Interviewer: The target is the serine/threonine-protein kinase RsbW from Rhizorhabdus histidinilytica: MAESHHASRNARLEEVRALAAFMVSRCEAAGLSADIIAELELALVEAANNIVIHGYEGREDGDIGLTVRIDAERVELELTDRGLPVAADALQPRPVAPDAESGRGMAIIHACVDHVGYHRANGINHLVLIKRINPSADGG

The starting minibinder is: MILKKLLLKIDDEYSAEAVMVRIGNNYYAIMKLKDKNGELKFGILHKYPSKPSEDLKEILKKMLEEAKEFVKSLQ

Designer: Every complex we discuss is a model, and every binding outcome is predicted from it rather than measured.

Interviewer: If the binder carries Ile23→Gln, Tyr28→Trp, His46→Ala and Lys47→Thr, does binding get stronger?

Designer: No, it is predicted to weaken sharply. Binder Ile23 and Tyr28 originally rest on target Pro93, while His46 and Lys47 hydrogen-bond to target His115 and Ala111. The mutant has no reliable placement, so I cannot single out a cause.

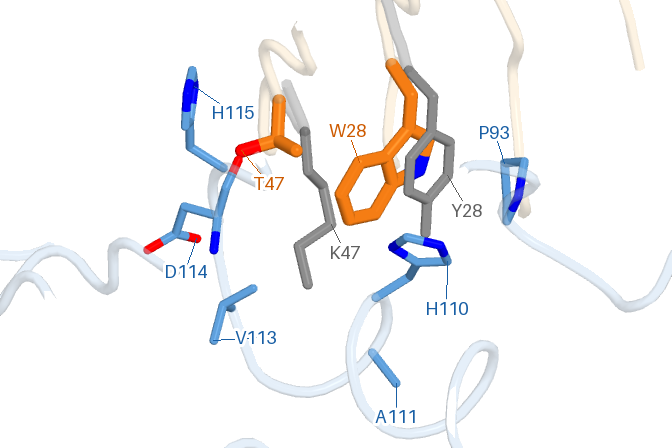
Lys47→Thr and Tyr28→Trp are overlaid on the earlier pose, with old side chains gray, new ones orange, and target residues including Pro93 and Asp114 blue. These views use one predicted model apiece and draw its polar contacts as dashes; the text goes by what most predictions agree on, which may be fewer bonds.

Interviewer: Tell me whether Ile23→Asp, Gly43→Lys, Leu45→Ser and His46→Val affect binding.

Designer: They seem to: predicted binding falls steeply, with no convincing complex. In the incumbent, still the starting design, Leu45 lies against target Pro93 and His110. Polar replacements at 23 and 45 plausibly strip away nonpolar contact, though all four mutations are suspects.

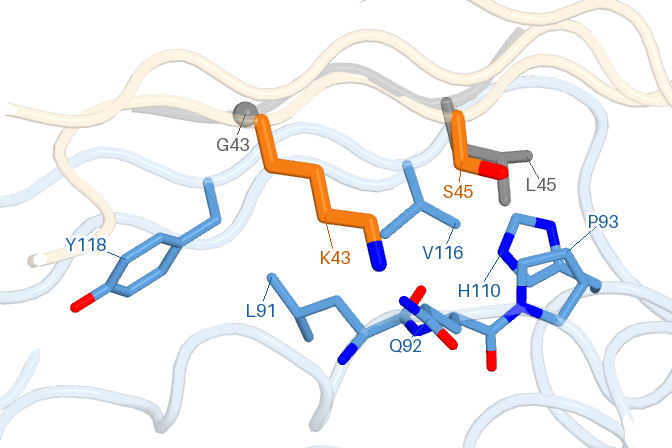
Leu45→Ser and Gly43→Lys appear with target Pro93, His110 and Tyr118.

Interviewer: How is binding affected by Glu39→Gln?

Designer: Very negatively, in the prediction. This binder loop residue touches target Pro85 either way. Losing the negative charge may matter, but the contacts do not explain the drop.

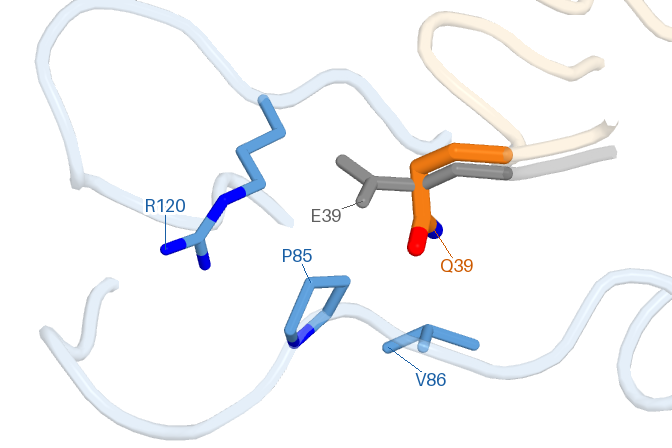
Glu39→Gln appears with target Pro85, Val86 and Arg120.

Interviewer: Is Tyr28→Ala with His46→Lys an upgrade or a downgrade?

Designer: A large predicted downgrade, without a dependable binding arrangement. The binder gives up both the ring against target Pro93 and the histidine bonded to target His115, and either could matter.

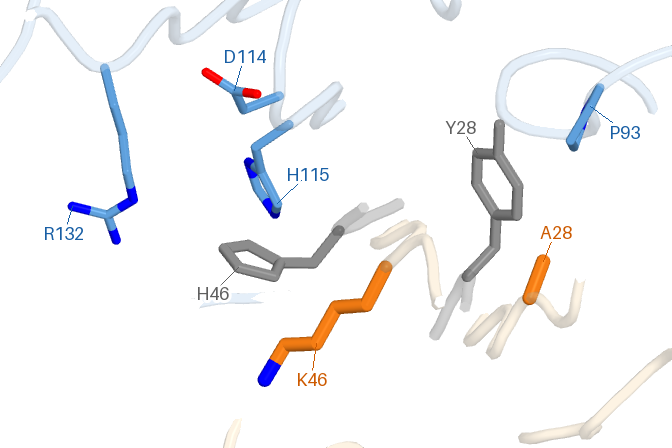
His46→Lys and Tyr28→Ala appear with target Pro93 and His115.

Interviewer: Rank Tyr28→Thr against the incumbent: which binds more strongly?

Designer: The mutant is predicted stronger and becomes the incumbent. This strand position trades packing against target Pro93 for a hydrogen bond to target His110. Binder Lys32, Leu40 and Leu45 also pick up contacts with target Leu91, suggesting that the surrounding interface settles differently.

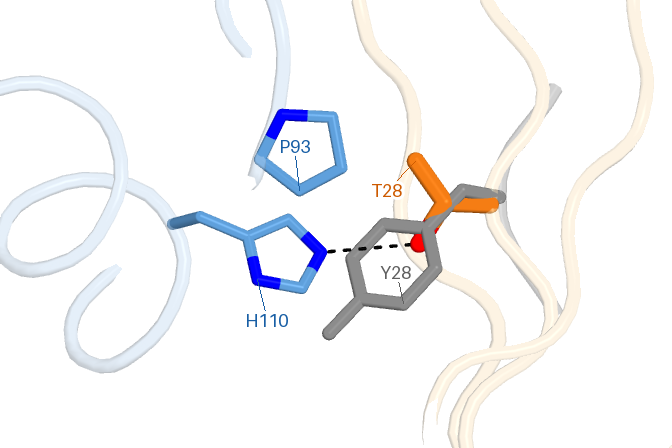
Tyr28→Thr appears with target Pro93 and His110.

Interviewer: What happens when the binder carries Leu45→Phe and His46→Asp?

Designer: Modelled binding deteriorates. Phe45 adds target His110 and Val116 to its packing but leaves Gln92, and Asp46 keeps the bond to target His115. Elsewhere, binder Thr28 and Lys32 lose their new hydrogen bonds, which may outweigh the gains.

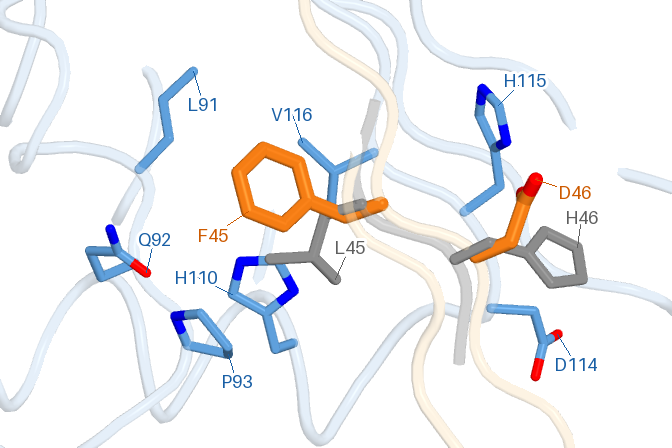
Leu45→Phe and His46→Asp appear with target His110, His115 and Val116.

Interviewer: Would Gly43→Ala strengthen binding?

Designer: No, predicted binding stays about the same, so the incumbent remains. The backbone hydrogen bond to target Tyr118 survives the added methyl group. Some contacts elsewhere slip, including binder Ile23 against target Arg94, at little apparent cost.

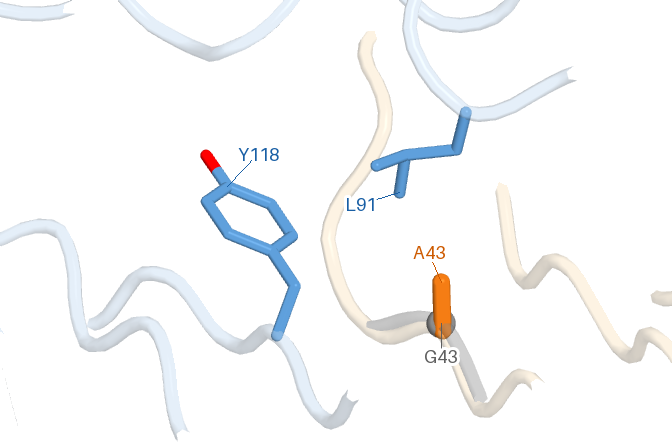
Gly43→Ala appears with target Leu91 and Tyr118.

Interviewer: Do Val21→Asn, Phe42→Lys, Gly43→Ala and Leu45→Phe together affect binding?

Designer: They seem to: computed binding improves, and all four carry forward. Phe45 retains target Leu91, Gln92 and Pro93 while extending to His110 and Val116. Lys42 lies against target His119, which phenylalanine only grazes, and Asn21 makes no lasting contact. Binder Leu74 gains target Ala121, although binder Ile23 and Thr28 lose contacts. The larger ring at 45 may fill its site better, but the gain belongs to the combination.

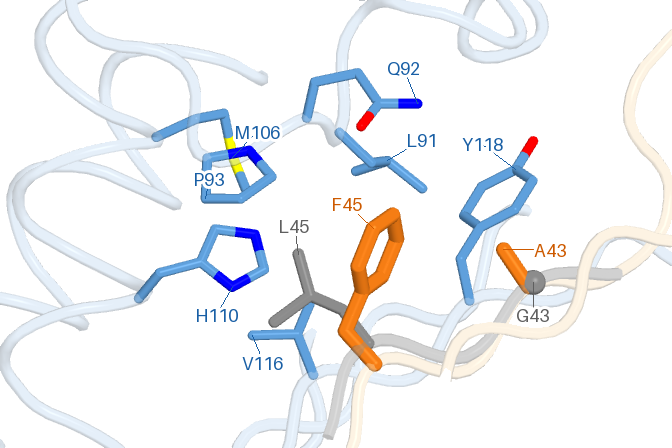
Leu45→Phe and Gly43→Ala appear with target Leu91, Pro93, His110, Val116 and Tyr118.

Interviewer: How is binding affected by Thr28→Phe and His46→Asp?

Designer: Positively, by prediction, making this the new incumbent. Thr28 has no steady partner by this point, whereas Phe28 spans target Pro93 and His110, both rings that suit an aromatic face. Asp46 preserves the bond to target His115. Binder Ile23 also regains target Pro93, and binder Lys47 bonds to the backbone of target Ala111. Neither mutation can take sole credit.

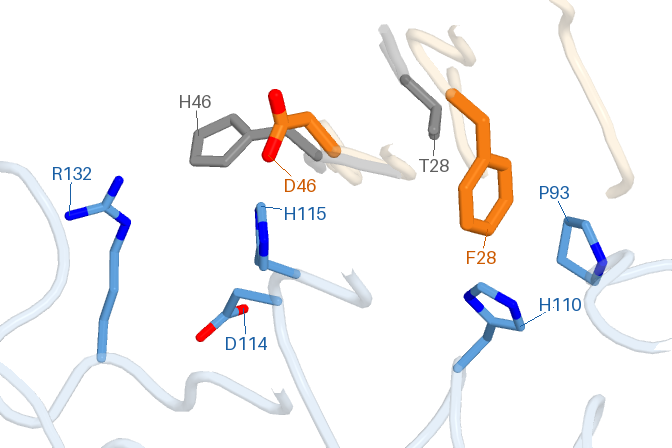
His46→Asp and Thr28→Phe appear with target Pro93, His110 and His115.

Interviewer: Is the mutant with Ile23→Val, Lys42→Leu, Ile44→Lys and Phe70→His an upgrade or a downgrade?

Designer: A predicted downgrade. Position 23 shifts from target Pro93 and Arg94 to Pro95, Leu42 only skims target His119, and binder Glu39 leaves target Pro85. Lys44 gains packing against target His115 and His70 keeps target His119, apparently without making up the difference.

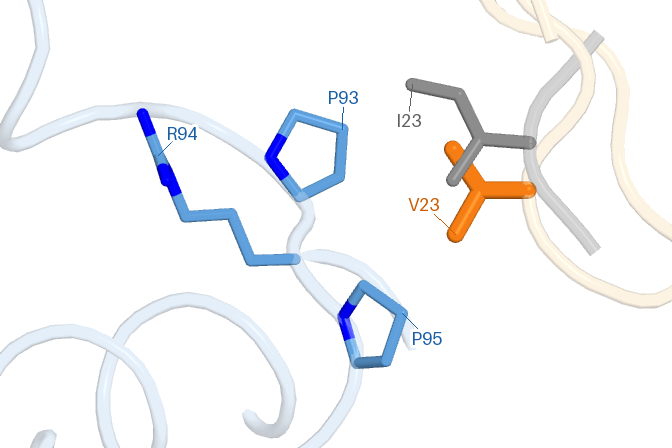
Ile23→Val appears with target Pro93, Arg94 and Pro95.

Interviewer: Rank Phe28→Tyr, Leu40→Arg, Lys42→Glu and Ile44→Ala, taken together, against the incumbent.

Designer: The incumbent is predicted to bind far more strongly, and the mutant's placement is uncertain. Binder Leu40 normally nestles against target Ala88 and Tyr118, a largely nonpolar patch that may not suit arginine. The charge reversal beside target His119 could also contribute.

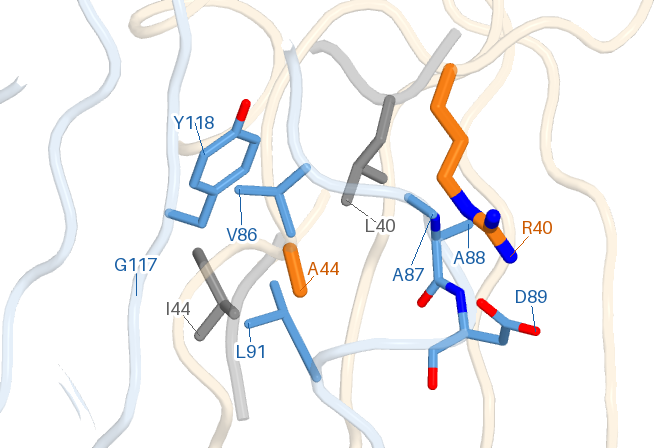
Leu40→Arg and Ile44→Ala are overlaid on the earlier pose near target Ala88, Gly117 and Tyr118.

Interviewer: What happens with Lys41→Leu?

Designer: Binding is expected to stay level, and Lys41 is kept. Both residues pair with target Arg120 backbone to backbone, which probably makes the side chain less important.

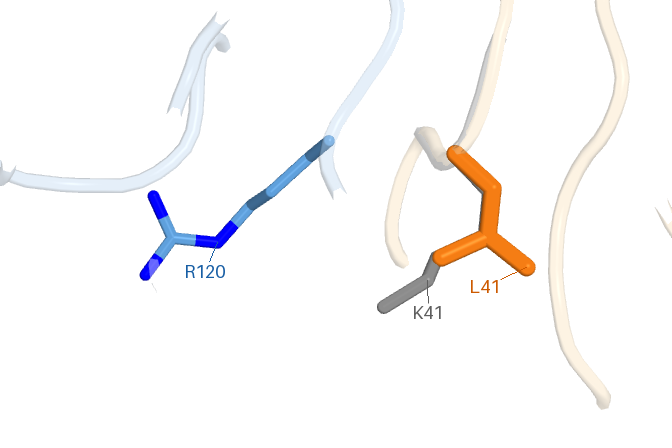
Lys41→Leu appears with target Arg120.

Interviewer: Would Phe28→Leu, Glu39→Asp, Ile44→Leu and Asp46→Leu make binding stronger?

Designer: No, it weakens in the model. Leu28 keeps target Pro93 but misses His110, and the shorter Asp39 no longer holds target Pro85. Leu46 touches target His115 without a hydrogen bond, while position 44 stays marginal. Any of those losses could contribute.

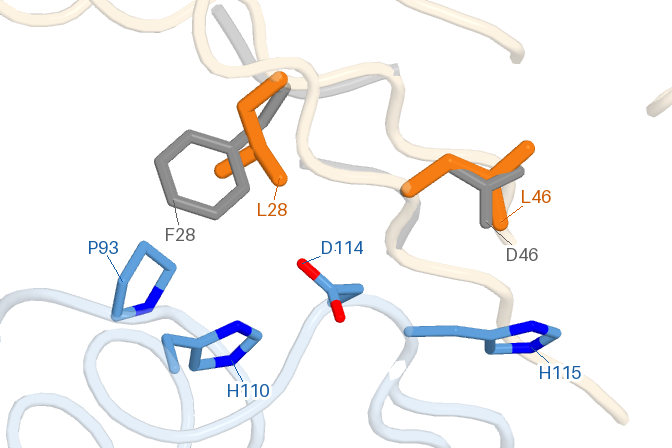
Phe28→Leu and Asp46→Leu appear with target Pro93, His110 and His115.

Interviewer: Tell me whether Leu40→Phe, Lys42→Arg, Phe45→Tyr and Asp46→Glu affect binding.

Designer: They seem to: predicted binding weakens greatly. Most contacts persist, and Phe40 even adds target Leu91, but Tyr45 stops packing against target Val116 and binder Glu39 loses target Pro85. A hydroxyl may be unwelcome at 45, though these modest shifts do not clearly explain so large a fall.

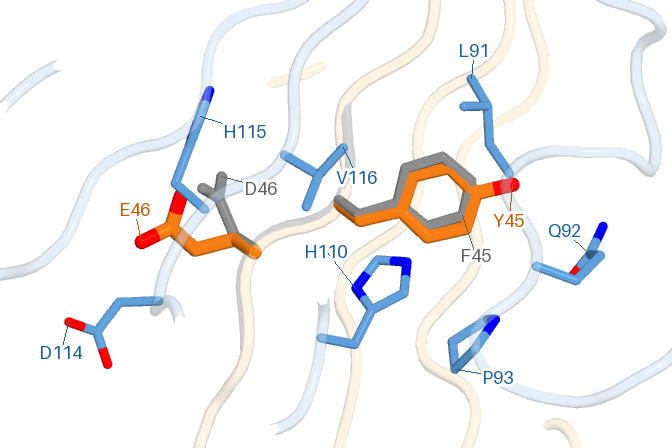
Phe45→Tyr and Asp46→Glu appear with target His110, His115 and Val116.

Interviewer: How is binding affected by Leu40→Asn and Ala43→Leu?

Designer: Negatively, by a wide computed margin. Asn40 loses target Tyr118 and scarcely reaches Ala88, while Leu43 now occupies that patch. Binder Lys41 loses its backbone bond to target Arg120, and binder Glu39 leaves target Pro85, suggesting that this end of the strand is displaced.

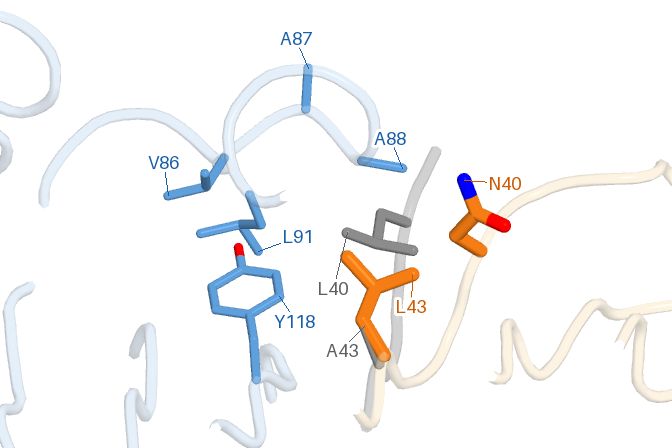
Ala43→Leu and Leu40→Asn appear with target Ala88 and Tyr118.

Interviewer: Is Lys41→Met with Lys47→Pro an upgrade or a downgrade?

Designer: A severe predicted downgrade, with no trustworthy complex. In the incumbent, Lys47 bonds to the backbone of target His110, Ala111 and Val113, at a helix end, and pairs its own backbone with target Asp114. Proline has neither the charged amine nor a backbone NH, making it the likelier culprit, although it is not tried alone.

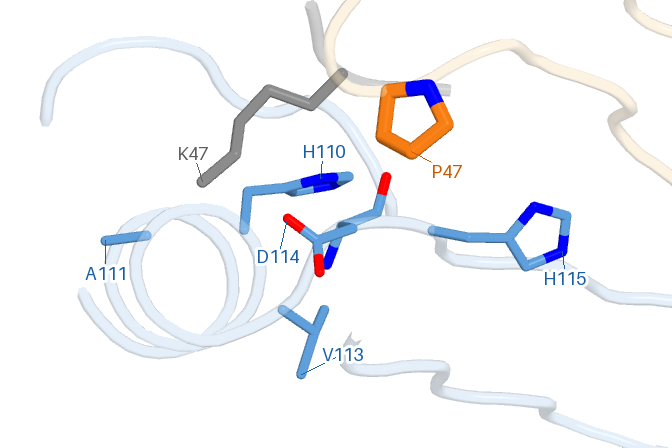
Lys47→Pro is overlaid on the earlier pose near target His110, Ala111, Val113 and Asp114.

Interviewer: Which binds more strongly, the incumbent or a mutant with Phe28→Tyr and Ala43→Pro?

Designer: The incumbent, by a long way in the prediction; the mutant finds no clear orientation. Binder Ala43 pairs with the backbone of target Tyr118, and proline would plausibly disrupt that strand pairing.

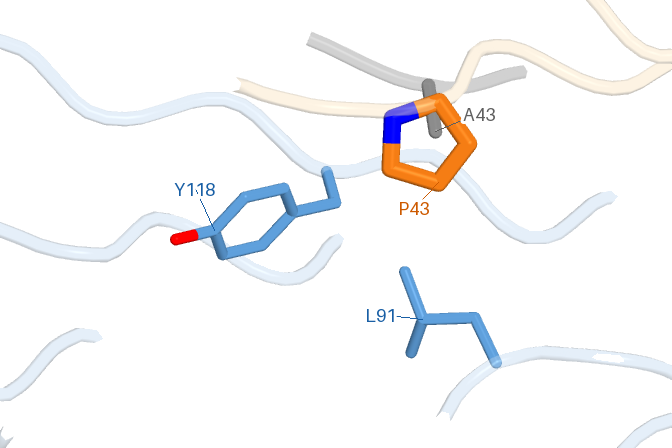
Ala43→Pro is overlaid on the earlier pose near target Leu91 and Tyr118.

Interviewer: What happens with Phe28→Tyr alone?

Designer: Predicted binding stays level, so Phe28 remains. Either ring covers target Pro93 and His110 in this design. That points to Ala43→Pro as the problem in the previous mutant.

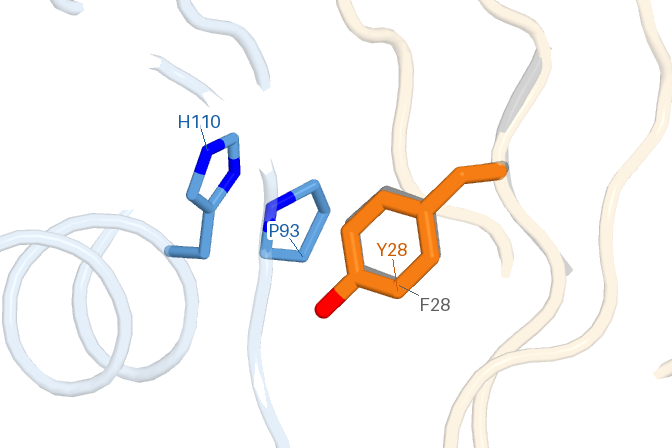
Phe28→Tyr appears with target Pro93 and His110.

Interviewer: Which design comes out best overall?

Designer: The one carrying Val21→Asn, Tyr28→Phe, Phe42→Lys, Gly43→Ala, Leu45→Phe and His46→Asp. It is predicted to bind far better than the start, with a confidently modelled interface: MILKKLLLKIDDEYSAEAVMNRIGNNYFAIMKLKDKNGELKKAIFDKYPSKPSEDLKEILKKMLEEAKEFVKSLQ

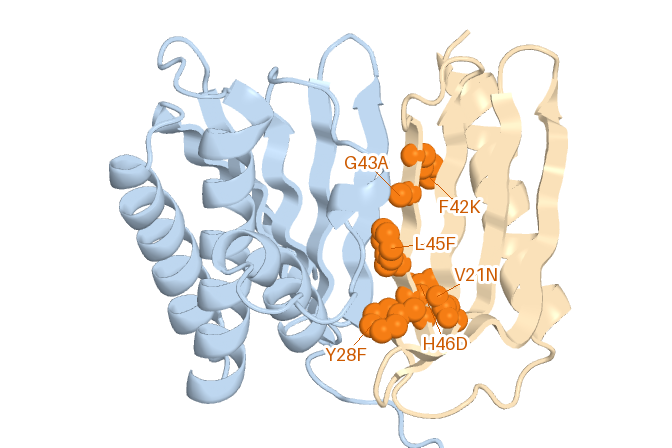
The whole final complex shows the target in pale blue and the binder in pale orange, with side chains that differ from the start as orange spheres.

Interviewer: What does this target want from a binder?

Designer: The predictions favor a binder strand whose positions 41, 43, 45 and 47 pair with the backbone of target Arg120, Tyr118, Val116 and Asp114. Position 41 accepts lysine or leucine, and 43 does best small, as glycine or alanine. The favored strand also offers a hydrogen-bonding side chain at 46 for target His115, and lysine at 47 for the target's helix end.

Around that strand, they favor phenylalanine at binder 45 and phenylalanine or tyrosine at 28, covering target Pro93 and His110, with binder Ile23 alongside. Binder Leu40 covers target Ala88 and Tyr118, binder Lys32 bonds to target Ala88 and Gln92, and binder Lys42 and Phe70 meet target His119. Context matters: Phe45 and Asp46 fare worse when first introduced together, yet both belong to the best design.

The predictions argue for keeping binder Glu39, where even glutamine is costly. On the less direct evidence of combined mutations, they also discourage proline in the pairing strand, bulk at 43, and polar replacements at 40 or 45.